The target is a bacterial protein containing a SiaC family regulatory phosphoprotein domain, and the sequence here may cover only that domain. Its site is mostly helical, with a hydrophobic patch flanked by charged residues and loops.

Target sequence: MQALKSERTSVTPEVVFSPAEQLLRIEGECYPENPLPFFTPLLAMLGQYLEASQPARFVAEVKLQYINSASTMGLRSLFELLDHAGSKGTDIRVLWAFDEEDDAIEELGADLVEDFANLVLERQPYSN

The starting binder is an antibody Fv: VH: QVQLVQSGAEVKKPGASVKVSCKASGYFIVFFTVHWVRQAPGQGLEYMGWIIPALGTPNYAQKFQGRVTMTRDTSISTVYMEVRRLRSDDTAVYYCATMYRRNEVWGQGTLVTVSS VL: DIVMTQSPSSLSASVGDRVTITCRASQNVSKYAHWYQHEPGKAPKLLIYATSKLAGGVTSRFSGSGSGTDFTLTISTLQPEDFATYYCLQHRKGQGTFGGGTKVDIK

Modelled complex:
Amino acid sequence: MQALKSERTSVTPEVVFSPAEQLLRIEGECYPENPLPFFTPLLAMLGQYLEASQPARFVAEVKLQYINSASTMGLRSLFELLDHAGSKGTDIRVLWAFDEEDDAIEELGADLVEDFANLVLERQPYSN
Amino acid sequence: QVQLVQSGAEVKKPGASVKVSCKASGYFIVFFTVHWVRQAPGQGLEYMGWIIPALGTPNYAQKFQGRVTMTRDTSISTVYMEVRRLRSDDTAVYYCATMYRRNEVWGQGTLVTVSS
Amino acid sequence: DIVMTQSPSSLSASVGDRVTITCRASQNVSKYAHWYQHEPGKAPKLLIYATSKLAGGVTSRFSGSGSGTDFTLTISTLQPEDFATYYCLQHRKGQGTFGGGTKVDIK
């Protein structure tokens, strides 16, 4: 599986996928009016990798300063793909970075993993 | 406001196949795992399986493995569920749903009648 | 597959009664049990998700509790529109299993 880097835009985050390191990193802000062009290829790539490689472990690092409601649906779908891989034996860790003063982002991470039995969410508060 | 609209009622003979469509009004079908549930007359709800439209990969409940095929066409926001080698006990109302907490949406149901 | 054993299969009650329905999973499903209301001719309606969380637009006279293998739906004050069939659903591993249903009839 080939590594991929997607540059951030004014409304979408940077994405770095490193299959050799079993790592996906998402950083920035995510508020496009139409989330499909951003999420559709990301979900397809991640899902195909997890199905084909079935790695022993996988880490998703997520650092979002802002996300709109439409993109939250896409992020939940990403968590669902990770959970599916976890149910098949992959040790899934989600590193959830948030400004320690941003209760909304902190709560979003907790809410997103609440429905998923096979994800481990690790809180990563930061200071500005 | 996603709505799920299913294809119309069907009457089939034993041994035939039926393919039910489920179309999302809205552009987010790729984000929603679509679940299929049926209810035979006088019976409870029965879970059939699900499909992730972004992957096209289905997951079937054990009872339906080998007889059911779930597919999608994301270009028209539609998923499909096909039951092959129909038996009289496959007579049921078939539902598609996005079981997504605050955004849970069910289709209106499709009656499939299997009679000789 | 995880079996959900729902009890009772039916009950009769009057408007204003408190109704309690139980569901037992054959394996630990953590908090991933959900409750649905179903009327003939309509799609099922989610009432409670993740054991105790109220679905959007659902009146607070419905409540859920439990954990692991044992789950309860409670209707605090039965109303005329609550005469329906109720189902529990477990959905821990991405495949679901419904309980057998509880029909709530008017007494």

Heavy and light chain residues carry the prefixes H: and L:, target residues carry none, and numbering runs sequentially along each chain. All structures and outcomes here are predictions from a structural model, unverified by experiment.

At the start, CDR-H1 covers the hydrophobic patch around P35, L36, F39 and M73, and H:T33 hydrogen-bonds to E80. CDR-H2 lies against L43, G47, L81 and H84, CDR-H3 faces R76, and the light chain meets E114, D115 and A117. Each candidate is built on and compared with the baseline, the best design so far.

If H:Y27->W and H:N103->K are made, the binder is predicted to bind far worse. H:Y27 in CDR-H1 only grazes the stretch from E33 to L36, and H:N103 in CDR-H3 has no stable contact. The model cannot place this candidate reliably, and the old contacts do not explain why.

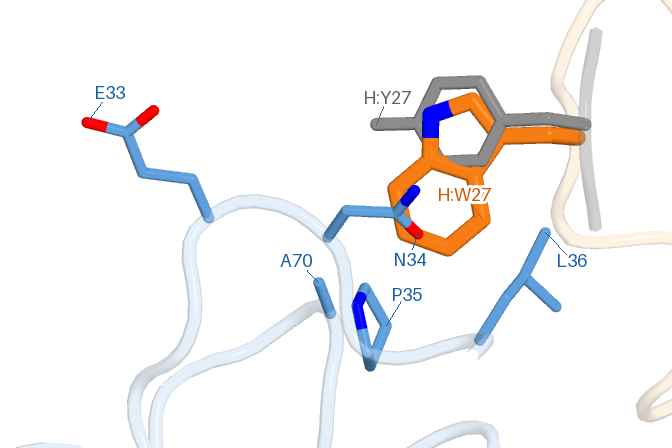
H:Y27->W near E33, N34, P35 and L36, with the old side chain gray, the new one orange and target residues blue. Throughout, dashed lines are the polar contacts of just the one model drawn; a bond that most other predictions lack is treated as absent in the text.

The bottom line on H:Y100->H with L:Y32->T is poorer predicted binding. Histidine still rests on R76, but threonine gives up the CDR-L1 tyrosine's packing on D115 and A117 and its hydrogen bond to the A117 backbone. The binder shifts, bringing H:R102 against D115 and breaking the salt bridge from L:K53 to E114. A looser light chain is a plausible cause.

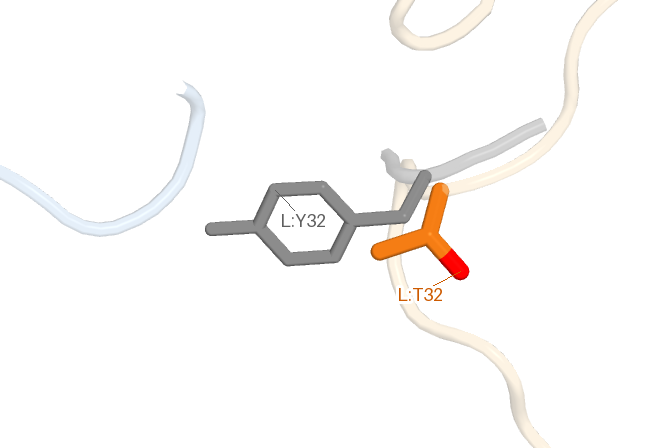
L:Y32->T, with the old binder laid onto the new pose and no target residue close enough to draw.

Benchmarked against the baseline, H:Y27->F with H:A54->G ranks lower for predicted binding. Phenylalanine finds no lasting contact, and glycine removes the CDR-H2 methyl group that sits on L43. H:L55 reaches H84 and H:R102 pairs with D115, but H:F28, H:W50 and H:I52 come away from M73, H84 and L81 respectively. The lost packing may outweigh the gains.

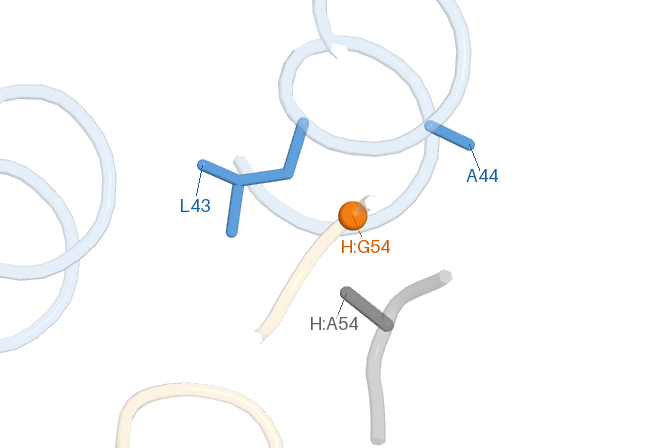
H:A54->G beside L43 and A44.

For H:Y100->W with L:Y32->A, the model's call is little difference. Tryptophan only brushes R76 and D115, where tyrosine packs on R76, and alanine loses the light chain tyrosine's hold on D115 and A117. Either those contacts are dispensable here or the tryptophan compensates in a way the contacts do not show.

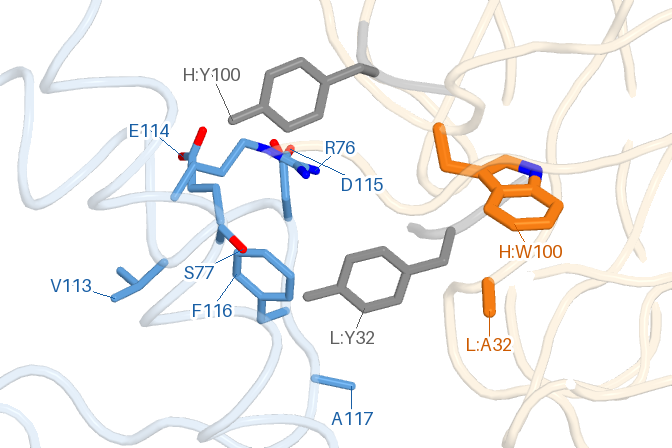
L:Y32->A and H:Y100->W with R76, E114, D115 and A117.

H:F28->L with H:T33->N comes out far worse than the baseline in predicted binding, with no trustworthy pose. In the baseline, H:F28 covers P35, L36, A70 and M73, while the H:T33 hydroxyl bonds to E80. Leucine offers less surface and asparagine moves the hydrogen-bonding group, so either could unsettle CDR-H1.

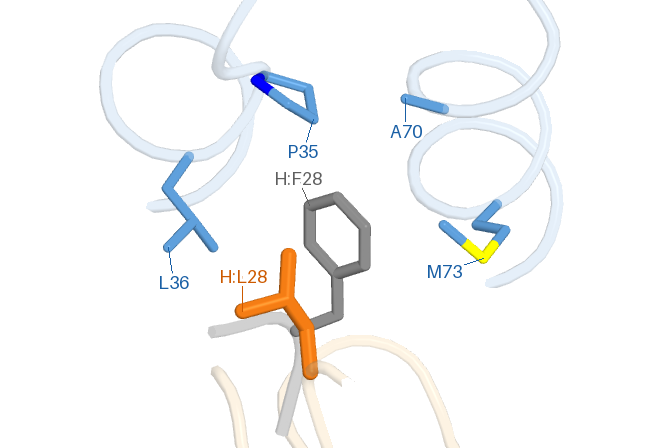
H:F28->L beside P35, L36, A70 and M73.

Predicted binding under H:F31->H and H:N103->Y is severely impaired, and the docking is again uncertain. H:F31 sits among P35, L36, F39, L43, M73 and G74, whereas H:N103 makes no regular contact. A polar histidine ring is costly to bury in such oily surroundings, which makes it the likelier cause, although the swaps are not separated.

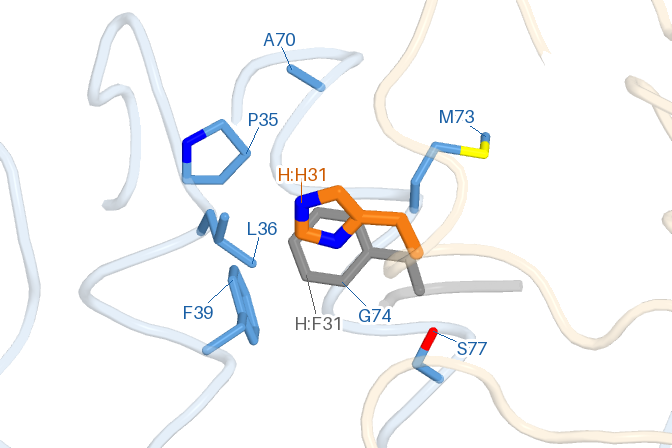
H:F31->H among P35, L36, F39, M73 and G74.

If H:Y100->W and L:R92->F are made, the binder is expected to bind better. The broader tryptophan ring now spans M73 as well as R76. In CDR-L3, phenylalanine packs on A117, a small nonpolar residue that arginine only skims. H:Y27 also takes over from H:F28 on M73. Added nonpolar contact probably helps, though neither swap can take sole credit. Both enter the baseline.

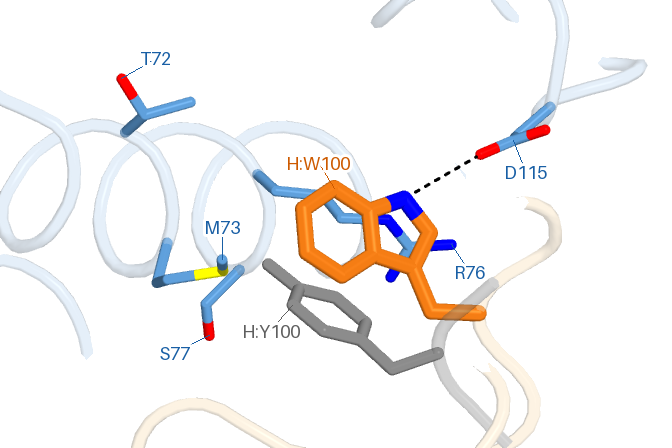
H:Y100->W beside M73, R76 and D115.

H:F28->L with H:R101->K has poorer predicted binding as its bottom line. H:R101, which starts out near the like-charged R76, forms a salt bridge with D115 in this baseline, and the shorter lysine hardly reaches that aspartate. Leucine loses the phenylalanine's packing on P35 and L36. H:F31 gains a backbone hydrogen bond to S77, apparently too little to compensate.

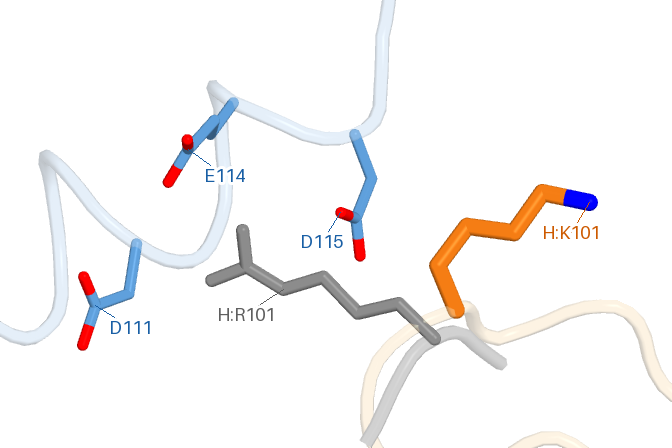
H:R101->K near D111, E114 and D115.

Set against the baseline, H:L55->I with H:T57->F ranks about equally for predicted binding. Isoleucine keeps G47 and trades L81 for A44. Phenylalanine lies against E51, which threonine barely reaches. CDR-H2 seems to rearrange its packing without a net gain, and the baseline stands.

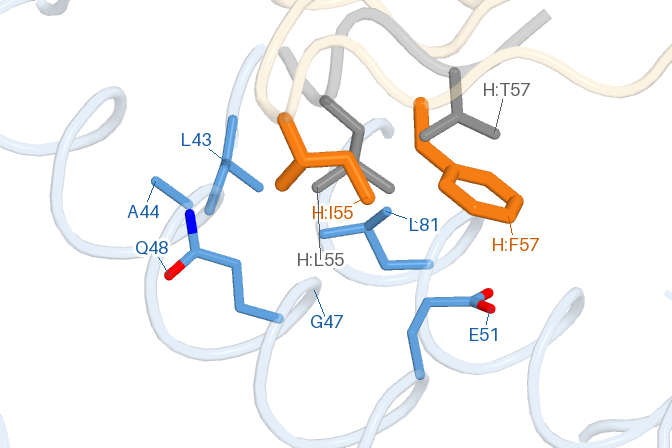
H:L55->I and H:T57->F with A44, G47, E51 and L81.

On H:F31->V with L:Y32->E, the computed call is far worse, and no dependable pose emerges. Valine is probably too small to replace a ring that now touches S77 as well as the hydrophobic patch. Glutamate replaces the tyrosine on A117 and may put negative charge near E114 and D115. Either could be responsible.

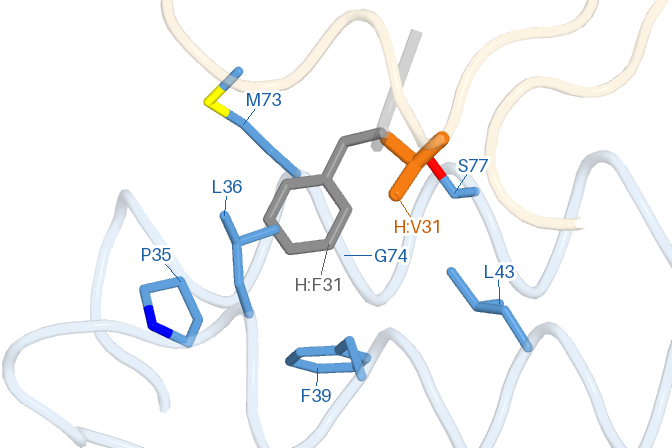
H:F31->V among P35, L36, F39, L43, M73 and S77.

H:I52->L with L:G94->R is predicted to bind better than the baseline. Leucine keeps the isoleucine's contact with L81. Where glycine offers no side chain, arginine extends from CDR-L3 along E80, D83, H84 and S87, forming salt bridges with both acids. H:F31 also gains the backbone hydrogen bond to S77. The charge pairing is the likeliest explanation, though it is not tested alone. Both swaps carry forward.

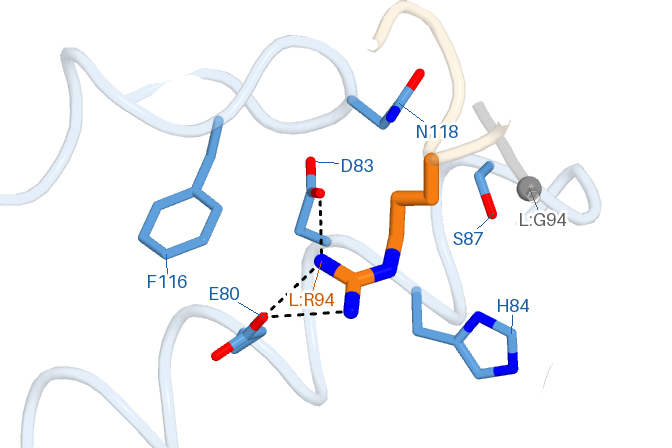
L:G94->R with E80, D83, H84 and S87.

Binding under H:T57->I and H:R102->K is predicted to be roughly preserved. Lysine keeps the salt bridge that H:R102 makes with D111 in this baseline, suggesting that either positive side chain serves. Isoleucine adds packing on E51 and H:L52 reaches E80, with no evident benefit. The baseline is unchanged.

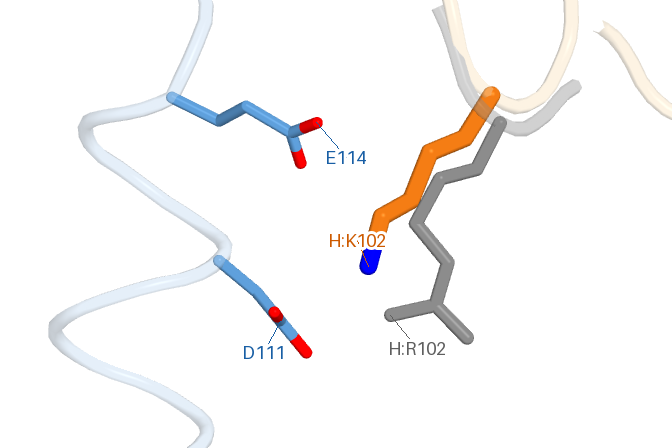
H:R102->K near D111 and E114.

If H:A54->G and H:L55->I are made, the model expects better binding. Glycine relaxes the contact with L43, while isoleucine leaves L81 and lies along A44, G47, Q48 and E51. H:L52 gains E80 and H84, and H:T57 settles on E51, although L:F92 lets go of A117. Neither swap comes out ahead in its earlier pairing, so the benefit seems to depend on context, perhaps with glycine letting the loop seat isoleucine against the helix. This becomes the baseline.

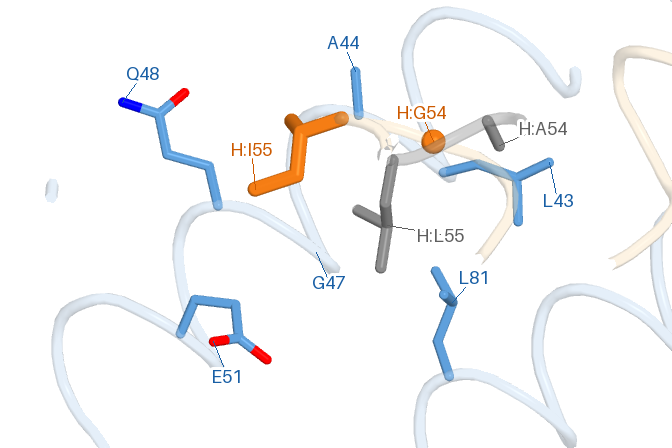
H:A54->G and H:L55->I along L43, A44, G47, Q48 and E51.

For H:F28->G with H:T33->S, the bottom line is much poorer predicted binding. H:F28 has no persistent target contact in this baseline, nor does glycine. Serine keeps the hydrogen bond to E80, and L:K53 adds packing on E114. The contacts do not explain the drop, but the lost ring or methyl group may help shape CDR-H1.

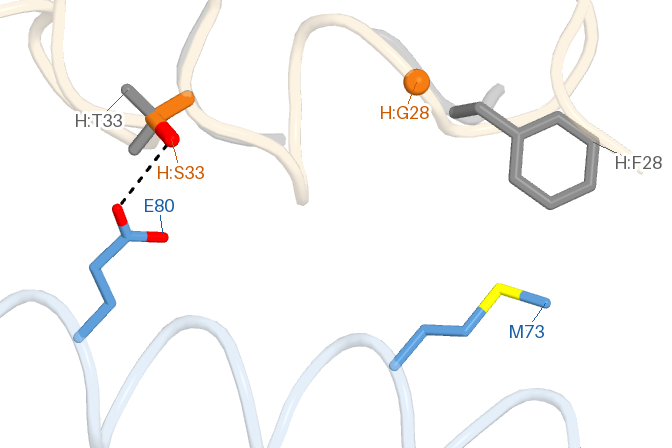
H:F28->G and H:T33->S with M73 and E80.

Measured against the baseline in the model, L:Y32->A with L:K93->T ranks far lower for predicted binding. Alanine loses A117, and threonine loses the lysine's faint contact with S87 and N118. H:R102 gains a hydrogen bond to the D111 backbone, but H:L52, H:I55 and H:T57 leave E80, G47 and E51 respectively. The same alanine is tolerated in an earlier candidate, so the lysine swap or the changed baseline may matter.

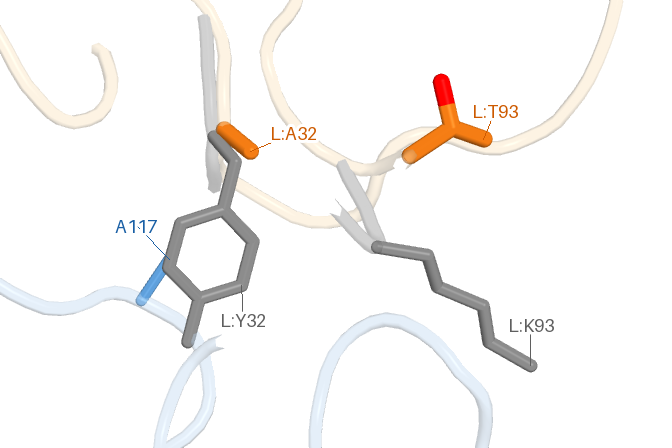
L:Y32->A and L:K93->T near A117, with the old binder laid onto the new pose.

The computed call on H:F28->G with H:T57->F is far worse. Position H:28 again makes no stable contact with either residue. The pose shifts, and H:F57 lands on K63 and Y126, away from the threonine's partner E51. H:L52 and L:R94 lose their packing on E80, and H:I55 leaves G47. Either swap could be displacing the binder.

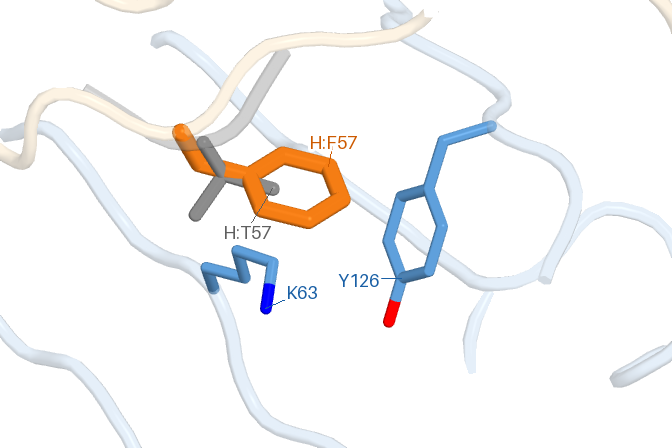
H:T57->F beside K63 and Y126, with the old binder laid onto the new pose.

H:T33->S with H:T57->F falls far below the baseline in predicted binding. Serine still bonds to E80 and phenylalanine stays on E51. H:P53 gains E80 and L:F92 regains A117, but H:L52 loses E80 and H:I55 loses G47. Phenylalanine at H:57 is tolerated earlier alongside H:A54, so it may suit the reseated loop less well, or the serine may be the problem.

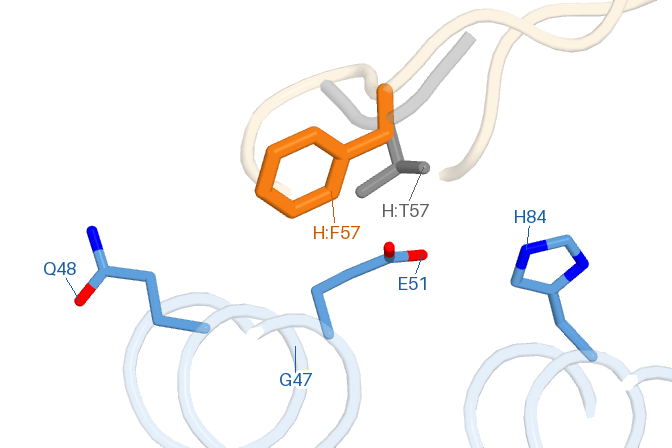
H:T57->F near G47, Q48, E51 and H84.

The best design overall carries H:I52->L, H:A54->G, H:L55->I, H:Y100->W, L:R92->F and L:G94->R. Its predicted binding is far better than that of the start, and its interface is modelled with confidence.

Final sequence: VH: QVQLVQSGAEVKKPGASVKVSCKASGYFIVFFTVHWVRQAPGQGLEYMGWILPGIGTPNYAQKFQGRVTMTRDTSISTVYMEVRRLRSDDTAVYYCATMWRRNEVWGQGTLVTVSS VL: DIVMTQSPSSLSASVGDRVTITCRASQNVSKYAHWYQHEPGKAPKLLIYATSKLAGGVTSRFSGSGSGTDFTLTISTLQPEDFATYYCLQHFKRQGTFGGGTKVDIK

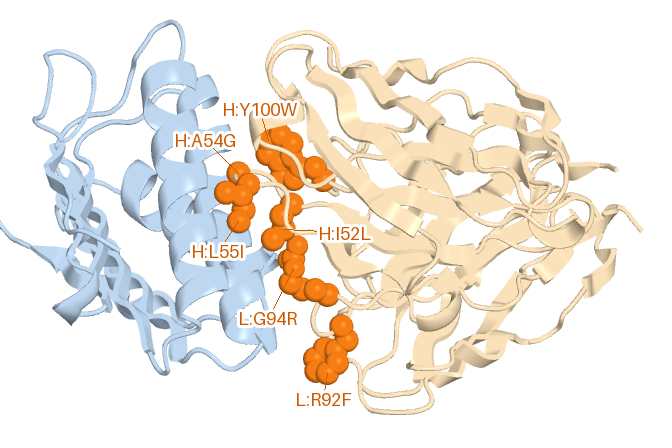
The final complex, with the target pale blue, the binder pale orange and the side chains that differ from the start as orange spheres.

The predictions favor a hydrophobic core with charge pairs around it, although every swap is tested with a partner, so individual roles remain inferences. The core wants a large nonpolar ring at H:31, in the patch formed by P35, L36, F39, L43 and M73, with tryptophan at H:100 across M73 and R76. CDR-H2 does best with leucine at H:52 on E80, L81 and H84, and with glycine at H:54 beside isoleucine at H:55, which follows the helix from A44 to E51.

Around the core, the model favors positive side chains facing the target's acids: arginine at L:94 for E80 and D83, arginine at H:101 for D115, and lysine at L:53 for E114. Lysine or arginine appears to serve at H:102. Threonine at H:33 supplies a hydrogen bond to E80, and tyrosine at L:32 covers A117.

The predictions argue against a small or polar residue at H:31, and against shrinking H:F28 even when it makes no direct contact. Replacing H:T33 or L:Y32 is risky, and extra bulk at H:57 brings no predicted gain. Above all, they favor keeping CDR-H2 seated, since each candidate that pulls H:L52 off E80 and H:I55 off G47 is predicted to bind far worse.